Researcher: The binder, an antibody Fv, covers a patch of helices and adjoining loops on an HPr family phosphocarrier protein from Coprococcus catus.

The target sequence is MISAQVTIHTPHGLHLRPAGELAEEALKYRCRVSLAHGDKEISAKSLLGILSLCIRQDTEITVVCDGMDEQEALEGMVQFIEHL

The starting design is VH: DVQLQESGPSLVKPSQTLSLTCSVTGDPSDDFLVSWIRKFPGNRLEYMGYVVSEDSAFYNPSLKSRISITRDTSKNQYYLDLNSVTTEDTATYYCANVLLDYWGQGTLVTVSA VL: DIVLTQSPATLSVTPGNSVSLSCRASQSVDKYLHWYQQKSHESPRLLIKYASTRLSGIPSRFSGSGSGTDFTLSINSVETEDFGMYFCQQSYDDVFTFGGGTKLEIK

Here is the predicted structure of the unmutated complex.
């Protein structure tokens, strides 16, 4: 299990458009990919879960990857989020 | 495989509340969220909003004071309430998934005295 | 609201010929522009998502291009089943908006 912190810079946070793109990226990886903020941790493969976090612009979140491709997943997710 | 079907009245009087139901069948994923869209006479489409949970929904600001979208996940049903309707609310109402790649057949609602 | 302006309003074409439909946004929507077909008495059908990604089951004669404010839907060798309305829609902003449509009709 590995993790990294990233900041969400999209103008309206993880609203429907970036949340959908993020979920599609997470689905490329076999391991568990989670997002954590405050007391909540949800699957990054779940559009409903991501939207329920209510992440706003300039909010720092933690990406957590746990499984066989966790290193590739973490690197891919961080790079993807930086280019949202 | 996933199917959406709108139901409700086809005629509503001005000042009343328009209430519609979207029933989702097939095998929708856990990420299946429903939006409402309407098409006015003259082919203008307007996005109305979507619902995430009881405490979370997005509404088009043009409708915010009049619209409510809710869901009953145990029934796979989603509800649209539009208050204080006028003849300008006459349209074909569609439900669709939030990504707008699955649409219901649409239901024509006429607002007329 | 982000205004999407489609042109032309009506496009008459002989089957077998190729056409291009235009959608212009009032501000950049990046790649977040989608194309729909709606035939008479049917619901809208998503053809192209994210400017250029064709959905599964959509014929290869349909293609999309553009980014930012200028987008094009191209139909190579139009077939009789292609006649109908075409709409663009942006998902860049939370308030999704649609273009006014282009009617594709037989010449």
């Amino acid at each position: 299990m590995i993790s990294a912190q990233v900041t969400i810079h999209t103008p309206h946070g993880l609203h429907l458009r970036p949340a959908g793109e993020l979920a599609e990226e997470a689905l490329k990886y076999r391991c568990r990919v989670s997002l954590a903020h405050g007391d909540k941790e949800i699957s990054a493969k779940s559009l409903l879960g991501i939207l329920s976090l209510c992440i706003r612009q300039d909010t720092e979140i933690t990406v957590v990857c746990d499984g066989m491709d966790e290193q590739e997943a973490l690197e891919g997710m961080v790079q993807f989020i930086e280019h949202l | 495989d996933v199917q959406l079907q709108e139901s409700g009245p086809s005629l509503v009087k001005p000042s009343q509340t328009l209430s519609l139901t979207c029933s989702v069948t097939g095998d929708p994923s856990d990420d299946f969220l429903v939006s409402w869209i309407r098409k006015f006479p003259g082919n203008r489409l307007e996005y109305m909003g979507y619902v995430v949970s009881e405490d979370s929904a997005f509404y088009n600001p043009s409708l915010k004071s009049r619209i409510s979208i809710t869901r009953d996940t145990s029934k796979n049903q989603y509800y649209l309430d539009l208050n204080s309707v006028t003849t300008e609310d006459t349209a074909t109402y569609y439900c669709a998934n939030v990504l707008l790649d699955y649409w219901g057949q649409g239901t024509l609602v006429t607002v007329s005295a | 609201d982000i205004v999407l302006t489609q042109s032309p309003a009506t496009l008459s074409v002989t089957p077998g010929n190729s056409v291009s439909l235009s959608c212009r946004a009032s501000q950049s929507v990046d790649k977040y522009l989608h194309w729909y077909q709606q035939k008479s008495h049917e619901s809208p059908r998503l053809l192209i998502k994210y400017a250029s990604t064709r959905l599964s089951g959509i014929p290869s004669r349909f293609s999309g291009s553009g980014s930012g404010t200028d987008f094009t839907l191209s139909i190579n060798s139009v077939e009789t089943e292609d006649f109908g309305m075409y709409f663009c829609q942006q998902s860049y902003d939370d308030v999704f908006t649609f273009g006014g449509g282009t009617k594709l009709e037989i010449k």

What holds them together?

Modeller: All structures and binding changes here are computed, not measured. Numbering runs sequentially along each chain. On the target, Leu16 meets VH Tyr50, VH Val98 and VL Phe96, while Leu48 and Leu51 lie against VH. His15, Arg17 and Glu21 face VL.

Researcher: The first trial is VH p.Val98Leu. Is it a gain-of-affinity mutation?

Modeller: No, it reduces predicted affinity. Val98, in CDR-H3, rests against the target's Leu16, whereas the leucine variant cannot be placed reliably. The site may suit a compact side chain.

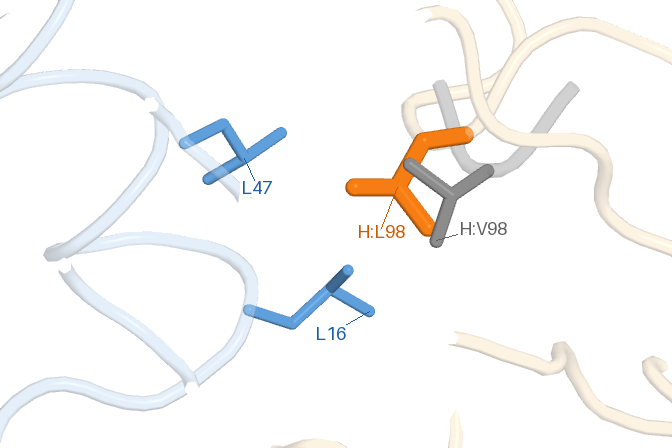
VH p.Val98Leu beside target Leu16 and Leu47, with the old side chain gray, the new one orange and target residues blue. These views use one predicted model apiece and draw its polar contacts as dashes; the description keeps to bonds found in a majority of the models.

Researcher: What is the expected affinity change for VL p.Asp94Tyr?

Modeller: A large increase. In CDR-L3, aspartate touches and hydrogen-bonds to the target's His15. Tyrosine gives up that bond but lies against both His12 and His15, and its broad ring probably suits the flat imidazoles. Although VH Asp31 loses its backbone bond to target Leu48, this becomes the parent sequence.

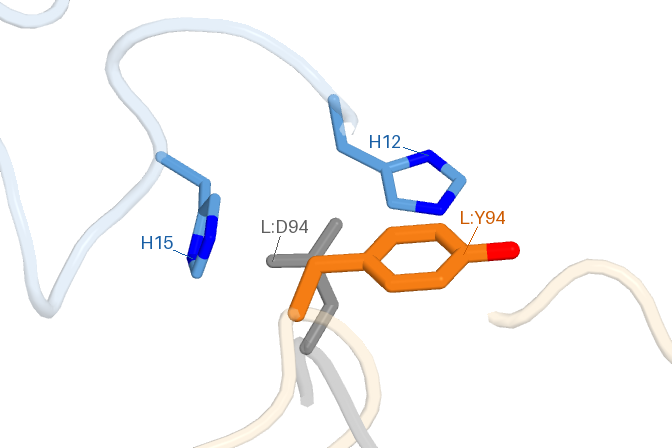
VL p.Asp94Tyr with target His12 and His15.

Researcher: Does VH p.Ser56Ile bring about stronger binding than that of the parent sequence?

Modeller: No, predicted binding weakens sharply. Ser56, in CDR-H2, hydrogen-bonds to the backbone of target Leu51. Isoleucine has no hydroxyl to do so, which may matter in this parent, and the variant's placement is uncertain.

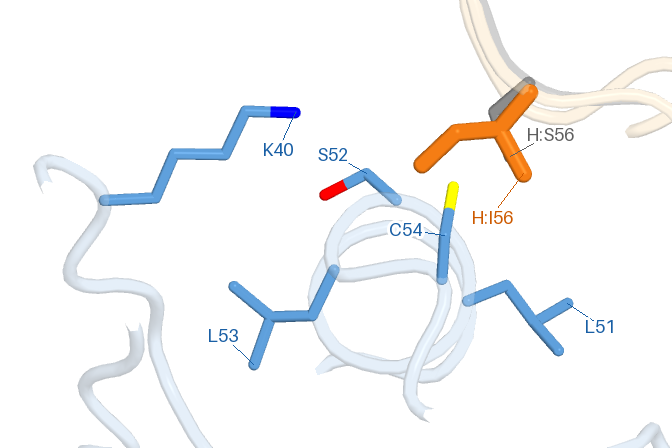
VH p.Ser56Ile laid onto the parent's pose, near target Leu51, Ser52 and Cys54.

Researcher: If the binder carried VH p.Ser56Ile together with VH p.Leu99Tyr, would binding get stronger?

Modeller: No, it is predicted to weaken greatly. Leu99, in CDR-H3, has no lasting contact with the target. A tyrosine there does not rescue the isoleucine variant, which still has no dependable position.

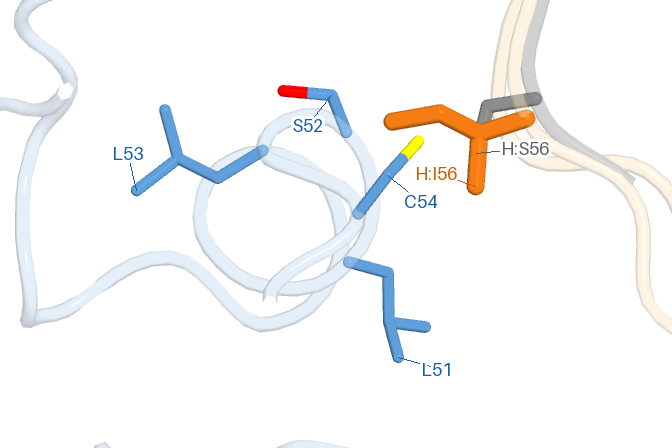
VH p.Ser56Ile overlaid on the parent's pose, near target Leu51, Ser52 and Cys54.

Researcher: Say whether VH p.Leu33Ala with VH p.Ser56Arg raises binding.

Modeller: It doesn't; computed binding falls steeply. The pair shortens a CDR-H1 leucine that touches target Leu48 and replaces the serine bonded to Leu51 with a long, charged side chain. No trustworthy complex emerges, and either mutation could be responsible.

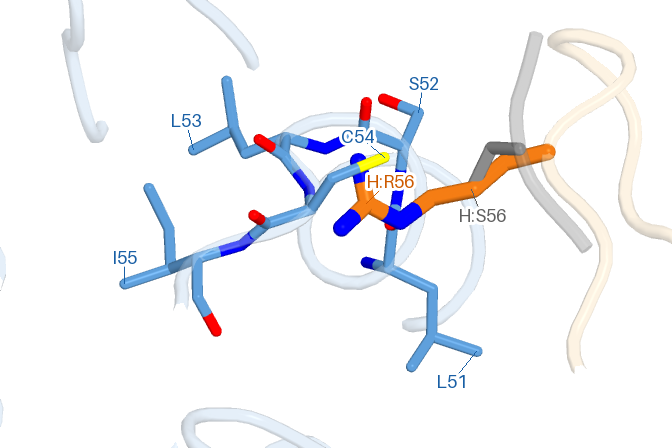
VH p.Ser56Arg laid onto the parent's pose, near target Leu51, Cys54 and Ile55.

Researcher: Is VL p.Tyr32Arg plus VL p.Ser91Met a gain in affinity?

Modeller: No, modelled affinity drops heavily. Tyr32, in CDR-L1, lies against target Arg17 and hydrogen-bonds to Glu21, while Ser91, in CDR-L3, only brushes Arg17. Trading the ring for a positive charge beside Arg17 may hurt, but the new arrangement is too uncertain to tell.

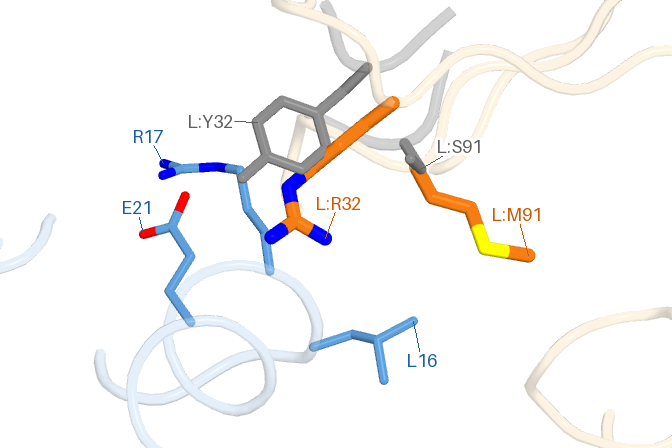
VL p.Tyr32Arg and p.Ser91Met with target Leu16, Arg17 and Glu21.

Researcher: What affinity change is expected for VH p.Asp31Glu with VL p.Ser91Arg?

Modeller: None to speak of. Asp31, in CDR-H1, skims target Ser46, Leu47 and Leu48; the longer glutamate hydrogen-bonds to Ser46 and leans on Leu48. Arg91 reaches target Leu16, but VH Val98 loses its hold there. Gains and losses may cancel, and the parent sequence stays.

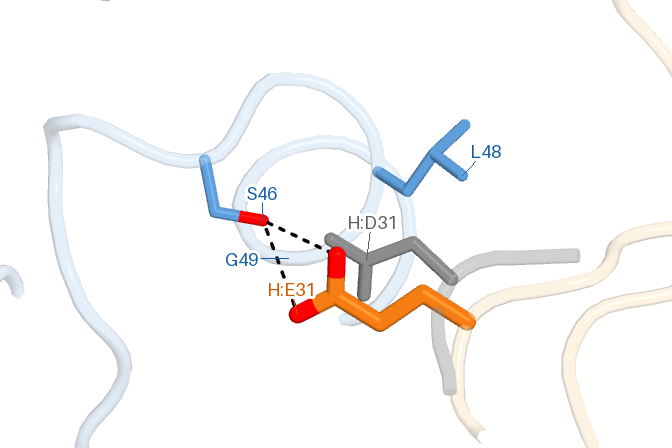
VH p.Asp31Glu near target Ser46, Leu48 and Gly49, with the old binder laid onto the new pose.

Researcher: Do VH p.Ser56Ala and VL p.Tyr94Asp together bind more strongly than the parent sequence?

Modeller: No, predicted binding is much weaker. Ala56 loses the bond to target Leu51 and merely grazes Cys54. Asp94 hydrogen-bonds to His15 and the Leu16 backbone but abandons His12. That reverses the earlier gain, so alanine need not be to blame.

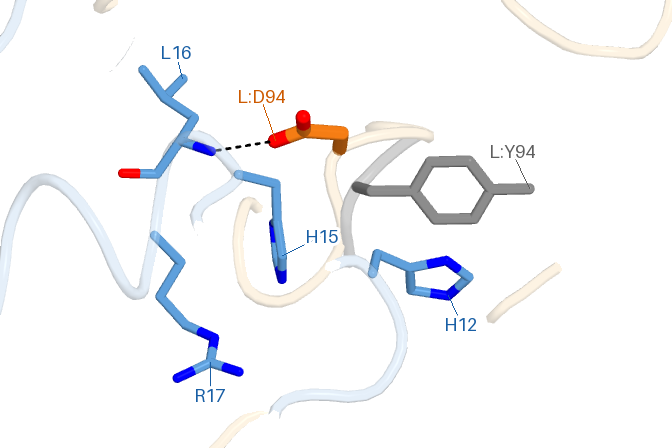
VL p.Tyr94Asp with target His12, His15, Leu16 and Arg17.

Researcher: With VH p.Ser56Leu and VH p.Val98Ile, would binding get stronger?

Modeller: No, it would be far weaker, by prediction. The serine's bond to target Leu51 goes, and the valine against Leu16 grows larger. With the binder's position unresolved, the two effects cannot be separated.

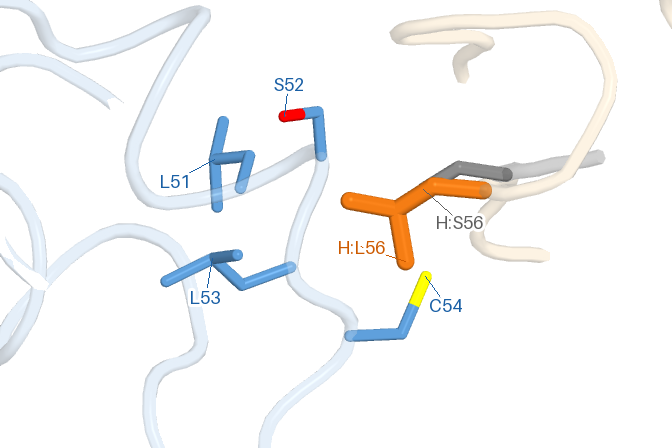
VH p.Ser56Leu overlaid on the parent's pose, near target Leu51, Ser52 and Cys54.

Researcher: Say whether VH p.Asp31Leu with VH p.Asp55Glu raises binding.

Modeller: It doesn't; it lowers predicted binding. Leu31 settles against target Leu48, and VH Ser56 now meets Cys54. In CDR-H2, Glu55 loses the aspartate's faint touch on Cys54. These contacts do not readily explain the decline.

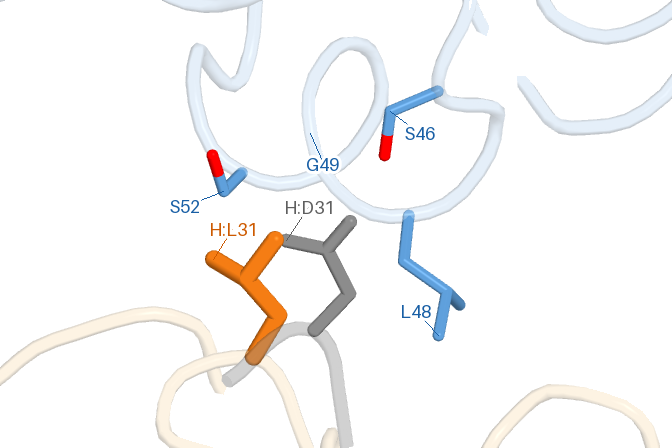
VH p.Asp31Leu near target Ser46, Leu48 and Ser52, with the old binder laid onto the new pose.

Researcher: Is VH p.Asp55Gly plus VH p.Ser56Thr a gain in affinity?

Modeller: No, computed affinity is greatly reduced. Glycine removes the side chain near target Cys54 and may loosen the loop. Threonine keeps a hydroxyl, but whether it still reaches the Leu51 backbone is unknown, because the binder finds no convincing position.

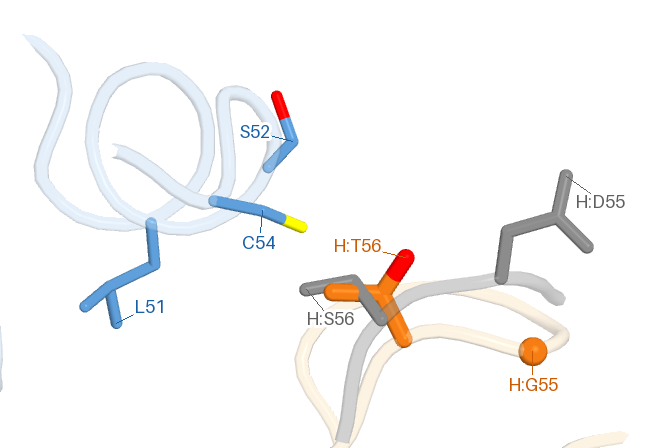
VH p.Asp55Gly and p.Ser56Thr laid onto the parent's pose, near target Leu51, Ser52 and Cys54.

Researcher: What is the expected change for VH p.Val52Met with VL p.Tyr94Leu?

Modeller: A large decrease. Val52, in CDR-H2, nestles against target Leu51 and Ser52, and Tyr94 covers the histidines. Both replacements are hydrophobic but differently shaped, which may spoil either fit. The modelled complex is too doubtful to say.

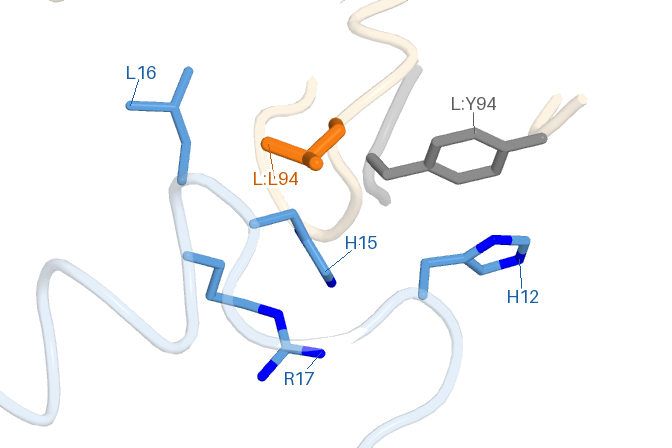
VL p.Tyr94Leu overlaid on the parent's pose, near target His12 and His15.

Researcher: Does VH p.Leu99Tyr with VL p.Asp30Arg outdo the parent sequence?

Modeller: Yes, stronger binding is predicted. Neither old residue holds a steady contact. Arg30, in CDR-L1, forms a salt bridge with target Glu21, despite the like charge of Arg17 nearby, while Tyr99 brushes Leu47. The bridge is a plausible cause, though this trial does not isolate it. Both mutations join the parent sequence.

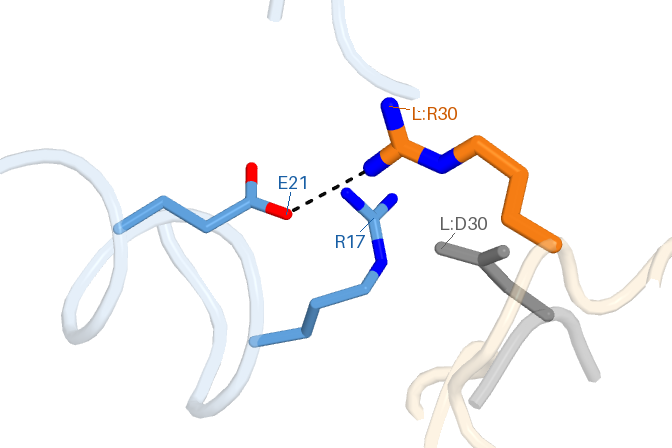
VL p.Asp30Arg with target Arg17 and Glu21.

Researcher: If this parent carried VL p.Tyr94Asp alone, would binding get stronger?

Modeller: No, it is expected to weaken markedly. Aspartate again bonds to target His15 and the Leu16 backbone while leaving His12, and VH Tyr50 gains contact with Leu16. Those additions apparently cannot replace a ring across both histidines.

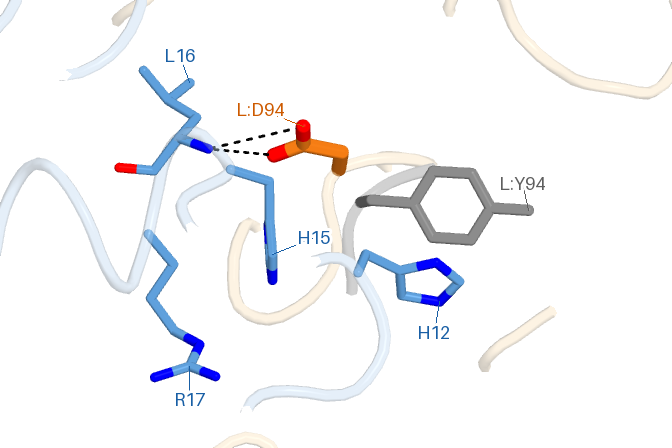
VL p.Tyr94Asp beside target His12, His15, Leu16 and Arg17.

Researcher: Say whether VH p.Asp31Gly with VL p.Tyr32Gly raises binding.

Modeller: It doesn't; predicted binding drops a long way. Gly32 forfeits the tyrosine's packing on target Arg17 and Glu21 and its hydrogen bond to Glu21, though VH Tyr50 picks up Leu16. Position 31 only skims Leu48 either way, so the lost tyrosine is the likelier cause.

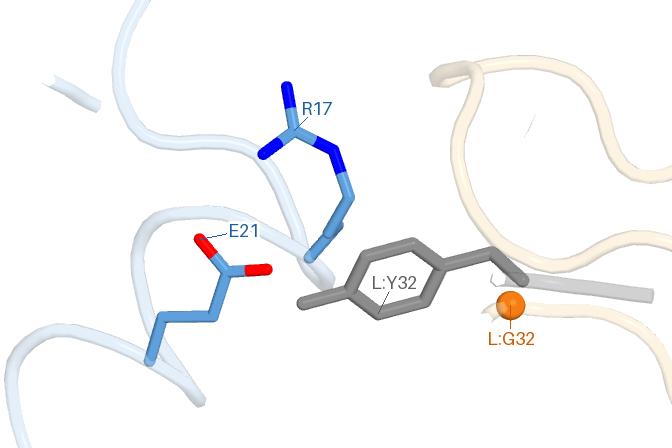
VL p.Tyr32Gly with target Arg17 and Glu21.

Researcher: Is VH p.Tyr99Phe plus VL p.Tyr94Thr a gain in affinity?

Modeller: No, it greatly reduces modelled affinity. Phe99 sits more firmly on target Leu47, and Thr94 still touches His12 and His15, so the contacts alone don't explain it. Threonine may cover the histidines less fully than a ring does.

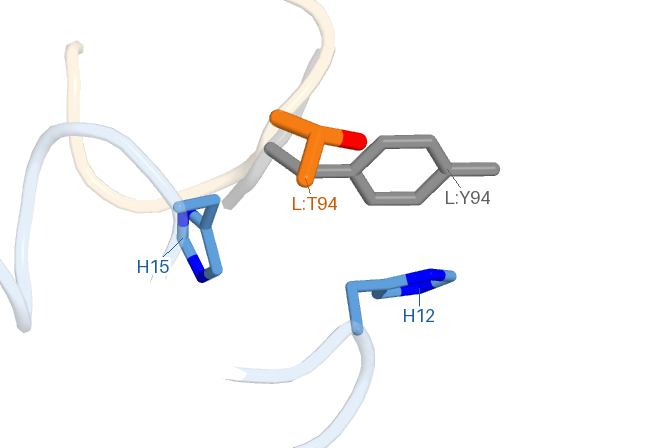
VL p.Tyr94Thr with target His12 and His15.

Researcher: What affinity change is expected for VH p.Ser53Thr with VH p.Ser56Ile?

Modeller: An increase, and both enter the parent sequence. In this parent, Ser56 only grazes target Leu51, Ser52 and Cys54, whereas isoleucine packs against Ser52 and Cys54. Thr53, also in CDR-H2, gains a light touch on Ser52, while VH Leu33 lets go of Leu48.

Researcher: Why does isoleucine fare differently here?

Modeller: The serine's backbone bond is already absent, so replacing it may cost less. Thr53 could also help, and the two explanations cannot be told apart.

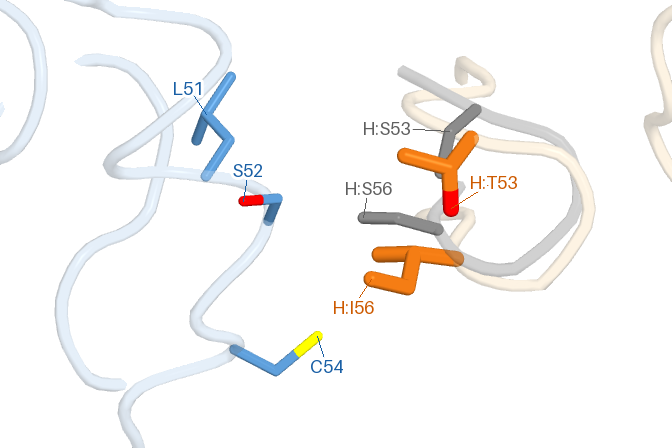
VH p.Ser53Thr and p.Ser56Ile with target Leu51, Ser52 and Cys54.

Researcher: Do VH p.Pro28Ile and VH p.Asp30Glu bring about stronger binding?

Modeller: No; predicted binding roughly matches the parent sequence, which is retained. In CDR-H1, position 28 makes no steady contact as either residue, and both acids at 30 just brush target Leu48. They probably lie too far out to matter.

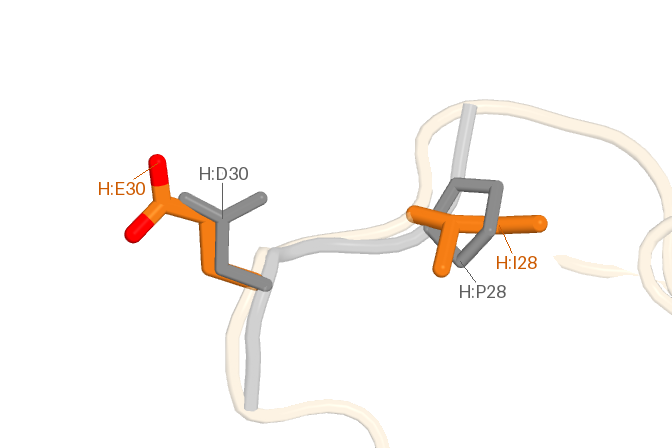
VH p.Pro28Ile and p.Asp30Glu, with no target residue close enough to draw.

Researcher: Which design is best overall?

Modeller: The one with VH p.Ser53Thr, p.Ser56Ile and p.Leu99Tyr, and VL p.Asp30Arg and p.Asp94Tyr. It has a confidently modelled interface and is predicted to bind far better than the start.

Its sequence is VH: DVQLQESGPSLVKPSQTLSLTCSVTGDPSDDFLVSWIRKFPGNRLEYMGYVVTEDIAFYNPSLKSRISITRDTSKNQYYLDLNSVTTEDTATYYCANVYLDYWGQGTLVTVSA VL: DIVLTQSPATLSVTPGNSVSLSCRASQSVRKYLHWYQQKSHESPRLLIKYASTRLSGIPSRFSGSGSGTDFTLSINSVETEDFGMYFCQQSYDYVFTFGGGTKLEIK

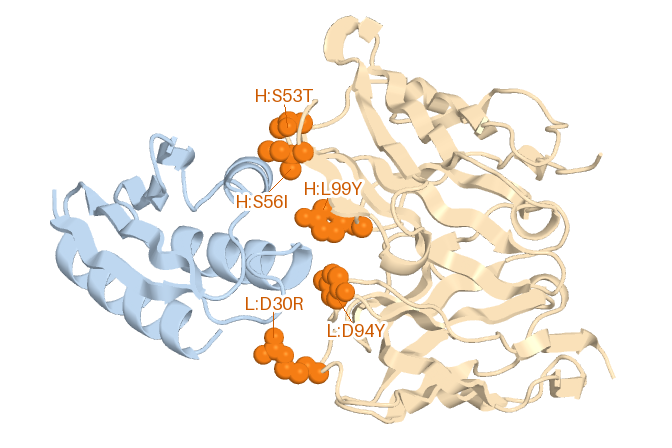
The final complex, with the target pale blue, the binder pale orange and side chains that differ from the start as orange spheres.

Researcher: What does this target want from a binder?

Modeller: Most clearly, the predictions favor tyrosine at VL 94, across the target's His12 and His15. At Arg17 and Glu21 they favor VL Tyr32, which offers both a ring and a hydroxyl, with VL Tyr92 against Arg17 and bonding to it through the backbone. A positive side chain at VL 30 can pair with Glu21, although that gain comes together with VH Tyr99.

Around the target's leucines they favor closely fitted nonpolar residues: VH Val98 and VL Phe96 on Leu16, and VH Val52 on Leu48 and Leu51. At Ser52 and Cys54, VH Ile56 is favored only alongside Thr53 in the later parent sequence.

The predictions argue against giving up VL Tyr94 or Tyr32, enlarging VH Val98, or replacing VH Ser56 while it bonds to the Leu51 backbone.